Sequence edits in a minibinder against a WXG100 family protein

The target was a WXG100 family type VII secretion target from Bacillaceae.

Target sequence: MKVNVGQAYSQAGRISGYAQDLNDIKSRLQDFKGNLNSGWQATEVAYINNAINSISREVSELQTLLFHLSSDITSAAEQIRREEEAREAAERAAAEKAAAEREAKLKEARMK

Starting binder sequence: MSKQKKKVEKIKKVLESIKNDYEELFIEIQENKGFGDDEAYEALKELFSEGLSILKEAIEDALDILKDIPIKK

Structure prediction before any mutation:
């Protein structure tokens, strides 16, 4: 009851979606760097390029962390689902056994 | 739970580092304003504002999701 497996899958998908959206930021950084390198020729451009590259690497690190979090949520939801399926199968088997025992007793009683 | 909290704290830390790096980039561009054009400066301001907004939303959504999923009790 504490975890809705379907909701957990949806939440993991949203986190993965955010990680994918970060590709737009990396693309904008590369476009800005290209524009900068075309318009500026000062030695200070190297420092700005390094800062842009550093930001791009940090965005990639964030993407990795978000994908890992999404994977962790998915794995936990799968485990919960499997445990629920095992419990339901055990309950069904117990009910079938109880029903078979009831039928056997009823059949035995009719033969009397 | 502490493993998930550590991942969230790492995400927050990376976000703060990105924010600081953006602010330093603003400073470098300001110091080089005479070497570049205002269009490059305005493009950086847009990237900074939009990028931080997207990152902030991703972090807030991840934090909300972690509150609702008791995978690590």
């Amino acid at each position: 009851m504490k975890v809705n497996v379907g909701q957990a899958y949806s939440q993991a998908g949203r986190i993965s979606g955010y990680a994918q959206d970060l590709n737009d930021i990396k693309s904008r950084l590369q476009d800005f760097k290209g524009n900068l390198n075309s318009g500026w020729q000062a030695t200070e451009v190297a420092y700005i390029n390094n800062a842009i590259n550093s930001i791009s690497r940090e965005v990639s690190e964030l993407q990795t962390l978000l994908f890992h979090l999404s994977s962790d949520i998915t794995s936990a939801a799968e485990q919960i689902r499997r445990e629920e399926e095992a419990r339901e199968a055990a309950e069904r088997a117990a009910a079938e056994k109880a029903a078979a025992e009831r039928e056997a007793k009823l059949k035995e009683a009719r033969m009397k | 739970m502490s493993k998930q909290k550590k991942k969230v704290e790492k995400i927050k830390k990376v976000l703060e580092s990105i924010k600081n790096d953006y602010e330093e980039l603003f400073i470098e561009i300001q110091e080089n304003k005479g070497f570049g054009d205002d269009e490059a400066y305005e493009a950086l301001k847009e990237l900074f504002s939009e990028g931080l907004s997207i990152l902030k939303e991703a972090i807030e959504d991840a934090l909300d999701i972690l509150k609702d999923i008791p995978i690590k009790k």

All structures and binding changes described here were computed for each variant, and none was measured.

Step 1 changed glycine 51 to serine in the binder's second helix, and predicted affinity was higher. Both residues only grazed target Ile25, although binder Ile54 gained a contact with target Leu22. Serine may have steadied the helix, since glycine favors helical structure poorly. This variant became the parent sequence.

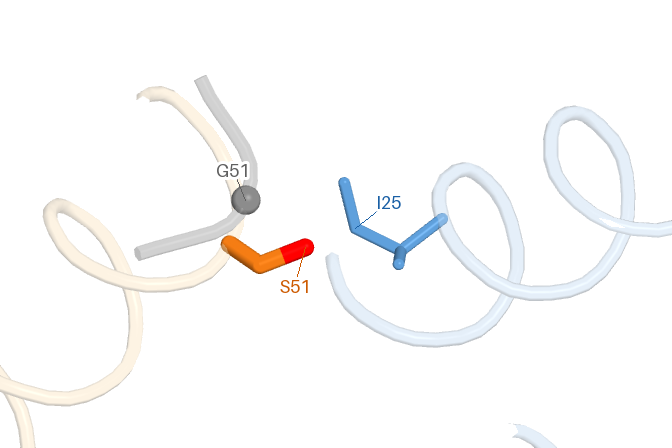
Glycine 51 to serine near target Ile25, with the old side chain in gray, the new one in orange and target residues in blue. The close-ups each come from a single predicted structure, whose polar contacts are dashed; the text follows the consensus of the predictions, so the two can differ.

Step 2 combined valine 14 to histidine with isoleucine 54 to lysine and was predicted to bind worse. In the first helix, His14 hydrogen-bonded to target Glu58 but lost valine's contact with Leu62. Ile54 had lain against target Tyr18, Asp21, Leu22 and Ile25, whereas lysine only brushed Ile25. Either loss of nonpolar contact could have been responsible, and neither edit was kept.

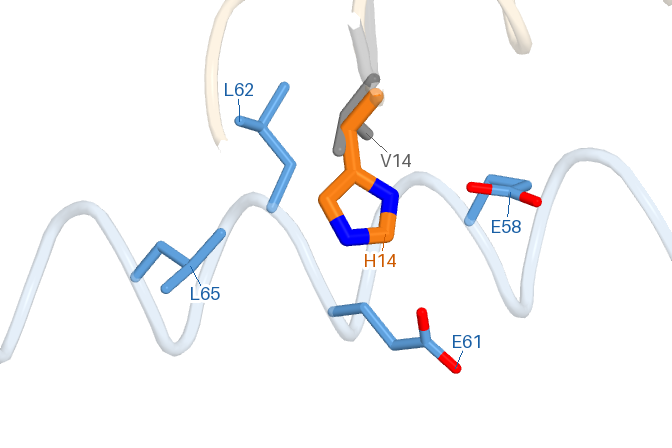
Valine 14 to histidine, with target Glu58, Glu61, Leu62 and Leu65.

In step 3, lysine 10 to tyrosine and aspartate 21 to glutamate, both in the first helix, underperformed in silico. Tyr10 still touched target Leu65, but a hydrogen bond replaced the salt bridge to Glu61. Glu21 lost the hydrogen bond to target Ser54 while remaining near the like-charged Glu58. Weaker polar pairing at either site may explain the decline, and the parent sequence was retained.

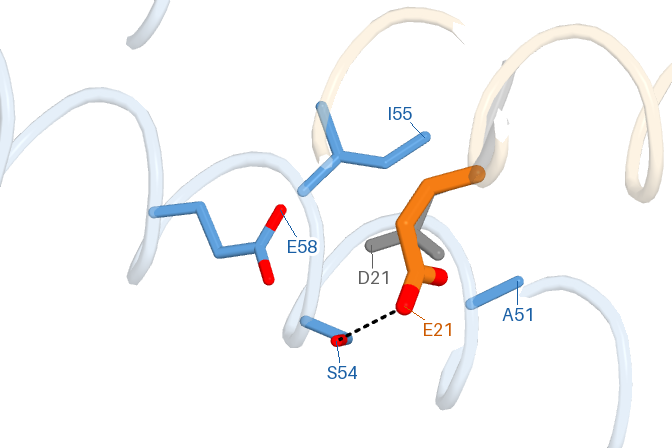
Aspartate 21 to glutamate, with target Ala51, Ser54, Ile55 and Glu58.

Step 4 changed leucine 25 to asparagine, and predicted affinity was far lower. The leucine, in the first helix, had nestled against target Ile48, Ala51 and Ile52, and the variant could not be placed reliably on the target. A polar amide was probably a poor substitute on this hydrophobic patch, and the edit was dropped.

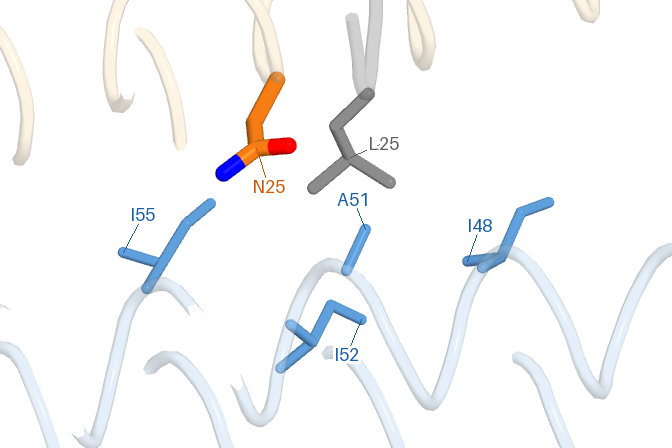
Leucine 25 to asparagine, with the variant laid onto the earlier pose beside target Ile48, Ala51, Ile52 and Ile55.

Step 5, tyrosine 22 to phenylalanine with glycine 34 to asparagine, was predicted to be neutral. Phe22 kept the contact with target Ile55 and added Leu29, but binder Asp21 lost its hydrogen bond to target Ser54. Asn34, in the loop between the helices, just reached target Trp40. The tyrosine hydroxyl appeared dispensable, though neither edit was adopted.

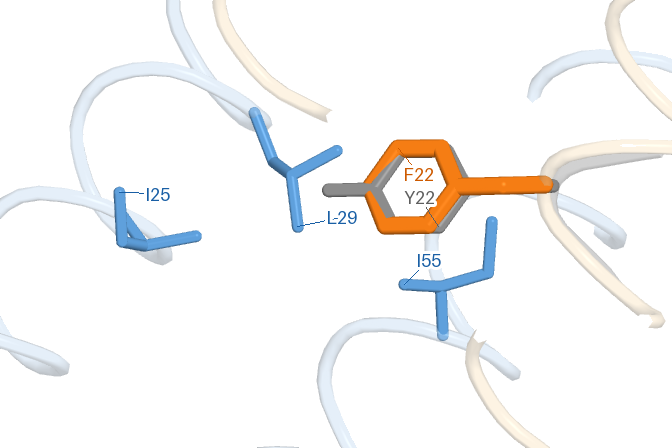
Tyrosine 22 to phenylalanine, with target Ile25, Leu29 and Ile55.

Step 6 paired aspartate 21 to valine with glutamate 50 to aspartate and was predicted to bind far worse. No dependable arrangement of the complex emerged. Valine could not reproduce the hydrogen bond from Asp21 to target Ser54, and a shorter acid in the second helix might have fallen short of target Arg28, the salt-bridge partner of Glu50. The two effects could not be separated, and both edits were discarded.

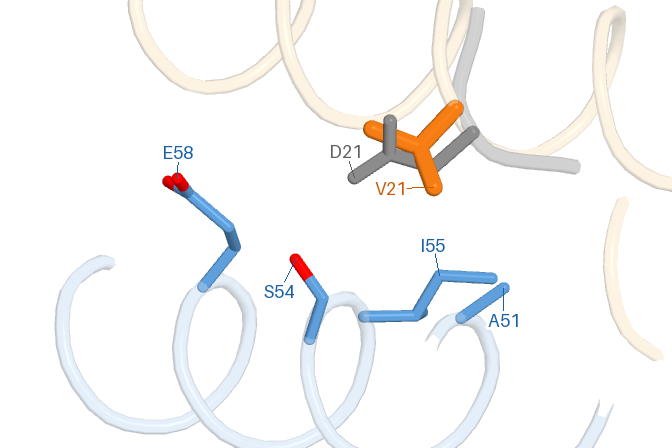
Aspartate 21 to valine, with target Ala51, Ser54, Ile55 and Glu58.

In step 7, valine 14 to isoleucine and glutamate 50 to glutamine left predicted affinity about the same. Ile14 touched target Glu58, Glu61 and Leu62, as valine had. Gln50 hydrogen-bonded to target Arg28, giving up the salt bridge but also removing a like charge near target Asp24, changes that may have offset each other. The parent sequence stood.

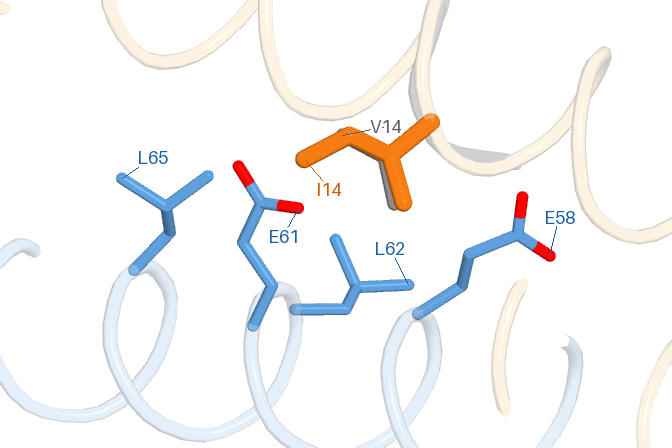
Valine 14 to isoleucine, with target Glu58, Glu61, Leu62 and Leu65.

Step 8, aspartate 21 to asparagine with phenylalanine 35 to tryptophan, was predicted to be deleterious. Asn21 hydrogen-bonded to target Glu58 but lost Ser54 and Ile55. In the loop, Trp35 met target Trp40 and Ile48, where phenylalanine had made no stable contact. That added surface evidently did not compensate, and the pair was set aside.

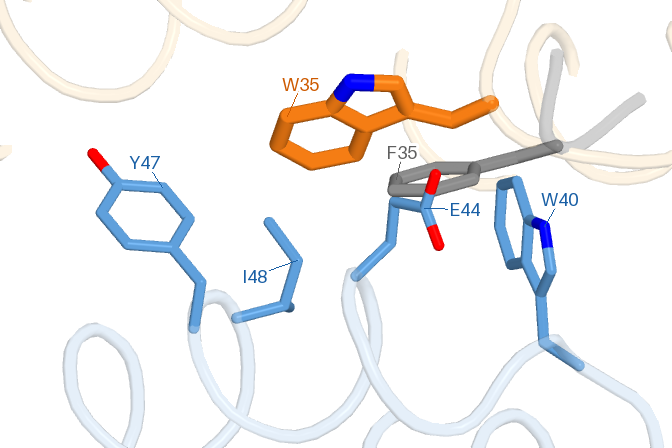
Phenylalanine 35 to tryptophan, with the old binder laid onto the new pose beside target Trp40, Glu44, Tyr47 and Ile48.

Step 9 introduced lysine 7 to tyrosine and alanine 62 to serine, and predicted affinity was far higher. Early in the first helix, Lys7 had formed a salt bridge with target Asp72. Tyr7 lay against target His68, Leu69 and Asp72, hydrogen-bonding to Asp72 and to the backbone of the other two, while binder Lys3 took over the salt bridge. In the second helix, Ser62 sat against target Ile15, which alanine had only skimmed. A ring with a polar tip plausibly suited this mixed surface, although neither edit was tested alone. Both entered the parent sequence.

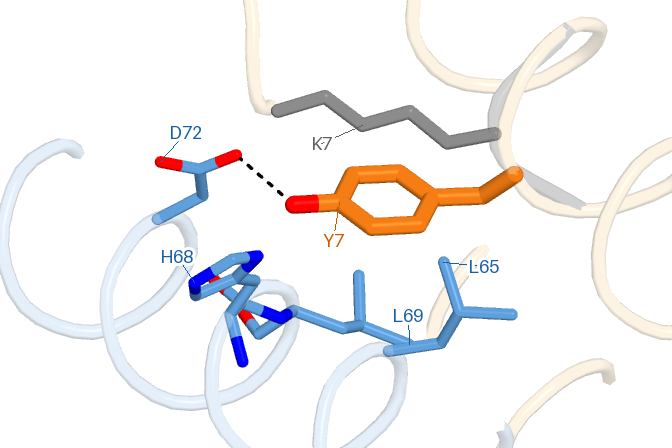
Lysine 7 to tyrosine, with target Leu65, His68, Leu69 and Asp72.

Step 10, lysine 3 to glutamate with phenylalanine 35 to arginine, performed like the parent sequence in silico. Glu3 replaced the salt bridge to target Asp72 with a like-charge approach, and position 35 traded a faint contact with target Glu44 for one with Trp40. The bridge near the binder's N-terminus therefore seemed to matter little. Neither edit was retained.

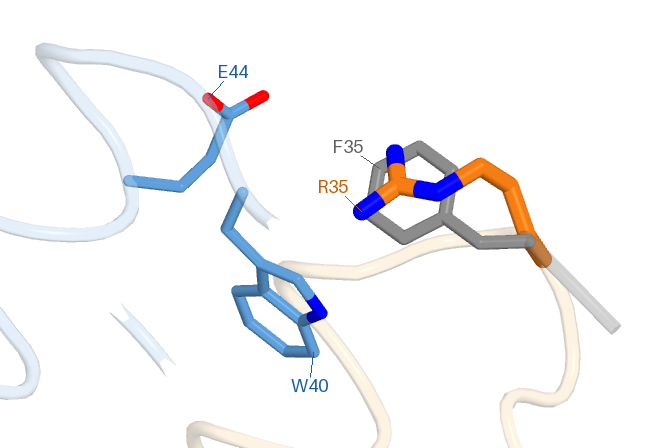
Phenylalanine 35 to arginine, with target Trp40 and Glu44.

With glutamate 28 to tyrosine and alanine 40 to aspartate, step 11 was predicted to bind better. In the first helix, Glu28 had scarcely reached target Tyr47 and Ile48, whereas Tyr28 rested against both and against Glu44. In the second helix, Ala40 had touched target Trp40. Asp40 hydrogen-bonded to that residue and to the Asn37 backbone, and also contacted Leu36. Added aromatic surface and polar anchoring to this target loop may each have helped, and both edits were carried forward.

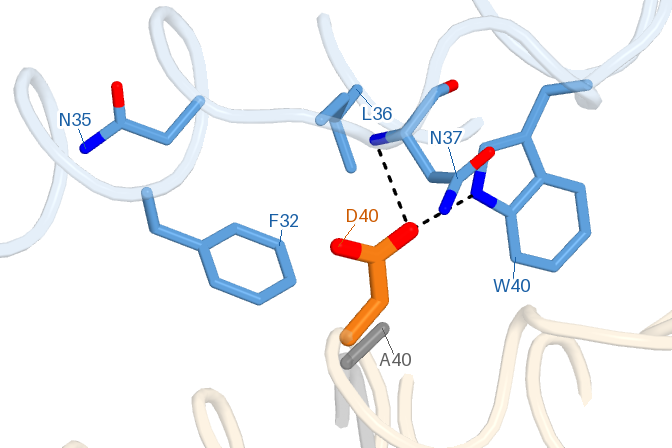
Alanine 40 to aspartate, with target Phe32, Asn35, Leu36, Asn37 and Trp40.

Step 12, leucine 25 to asparagine with alanine 58 to isoleucine, underperformed by a wide margin in silico. Asn25 hydrogen-bonded to target Tyr47 but lost Ile48 and Ile52, and binder Ile11 came away from target Leu62 and Leu65. Ile58, in the second helix, met target Tyr18 as alanine had. Step 4 made the asparagine the likelier cause, and the variant was rejected.

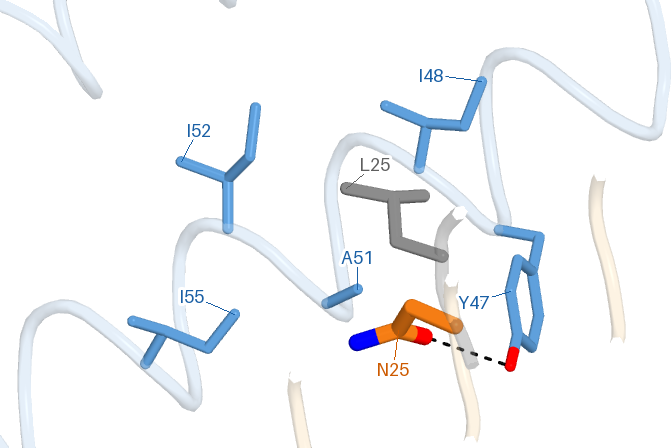
Leucine 25 to asparagine, with target Tyr47, Ile48, Ala51, Ile52 and Ile55.

In step 13, isoleucine 18 to threonine and phenylalanine 35 to lysine lowered predicted affinity. In the first helix, Thr18 kept the contact with target Glu58 but lost Val59, and binder Tyr7 lost its hydrogen bonds to the target backbone. Neither residue at position 35 engaged the target steadily, so the smaller, more polar threonine was the more plausible cause. The parent sequence was unchanged.

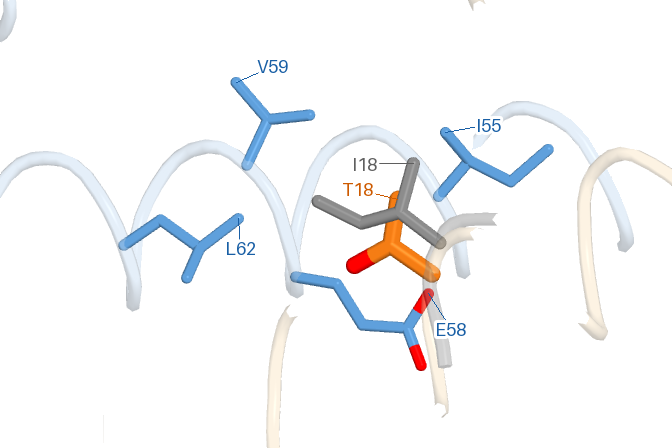
Isoleucine 18 to threonine, with target Ile55, Glu58, Val59 and Leu62.

Step 14 changed the C-terminal lysine 73 to phenylalanine and was predicted to be neutral. Lysine had no lasting contact, while phenylalanine reached target Leu69, Asp72 and Ile73. Losses elsewhere, including that between binder Leu55 and target Leu22, may have balanced the gain. The edit was not kept.

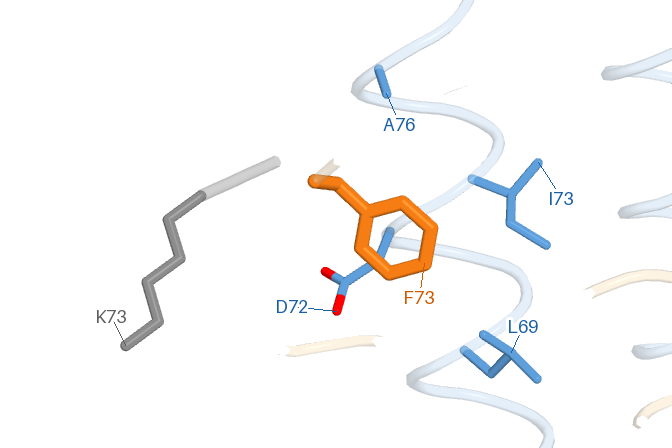
Lysine 73 to phenylalanine, with the old binder laid onto the new pose beside target Leu69, Asp72, Ile73 and Ala76.

Step 15, aspartate 61 to glycine, made little difference to predicted affinity. This second-helix residue lost a salt bridge to target Arg14 and a hydrogen bond to Tyr18, keeping only a glancing contact with the latter. The contacts did not explain this tolerance. Asp61 stayed in the parent sequence.

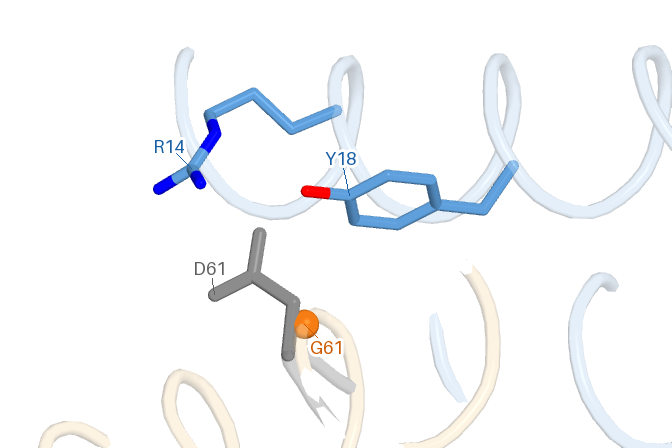
Aspartate 61 to glycine, with target Arg14 and Tyr18.

Step 16 joined leucine 25 to asparagine with aspartate 61 to glycine and was predicted to be strongly deleterious. Asn25 again hydrogen-bonded to target Tyr47 while losing Ile48 and Ile52, and Gly61 again lacked the bridge to target Arg14. Because the glycine alone had been neutral, the result pointed to the lost leucine. Neither edit was adopted.

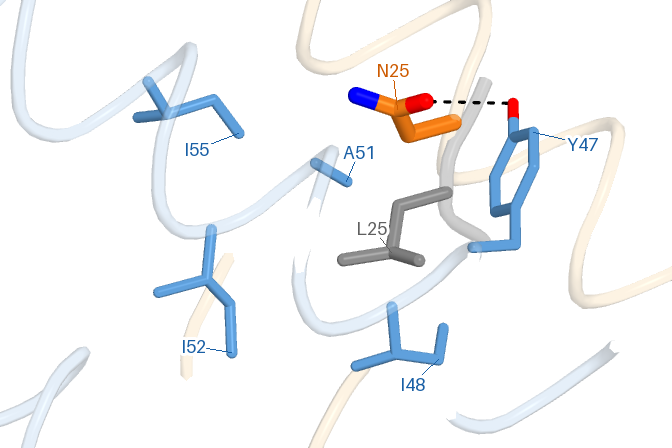
Leucine 25 to asparagine, with target Tyr47, Ile48, Ala51, Ile52 and Ile55.

The best design was the variant from step 11, carrying Tyr7, Tyr28, Asp40, Ser51 and Ser62. It was predicted to bind far better than the starting binder, with a confidently modelled interface.

Final binder sequence: MSKQKKYVEKIKKVLESIKNDYEELFIYIQENKGFGDDEDYEALKELFSESLSILKEAIEDSLDILKDIPIKK

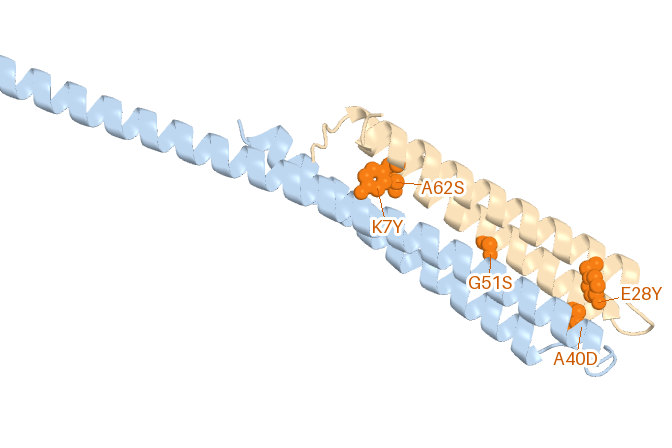
The final complex, with the target in pale blue, the binder in pale orange and side chains that differ from the start as orange spheres.

Overall, the predictions favored two helices presenting nonpolar side chains along the target's hydrophobic face. The clearest requirement was binder Leu25 against target Ile48, Ala51 and Ile52. Paired edits also supported aliphatic residues at binder position 14 (valine or isoleucine, against target Leu62), position 18 (against Val59) and position 54 (against Ile25). Toward the ends of the interface, the favored designs had tyrosine at position 7 against target His68, Leu69 and Asp72, tyrosine at 28 against Tyr47 and Ile48, and aspartate at 40 bonded to the Asn37 backbone and Trp40. These arrived in pairs, as did Ser62 beside target Ile15, so their individual shares remained uncertain. Serine at 51 was favored over glycine on its own.

The predictions argued chiefly against asparagine at binder position 25 and, less firmly, against polar residues at 14, 18 and 54. Every variant that replaced binder Asp21 also fared worse, although each carried a second edit. By contrast, the salt bridges from binder positions 3, 50 and 61 could each be lost with little predicted cost, and extra aromatic contact at positions 35 and 73 brought no evident predicted benefit.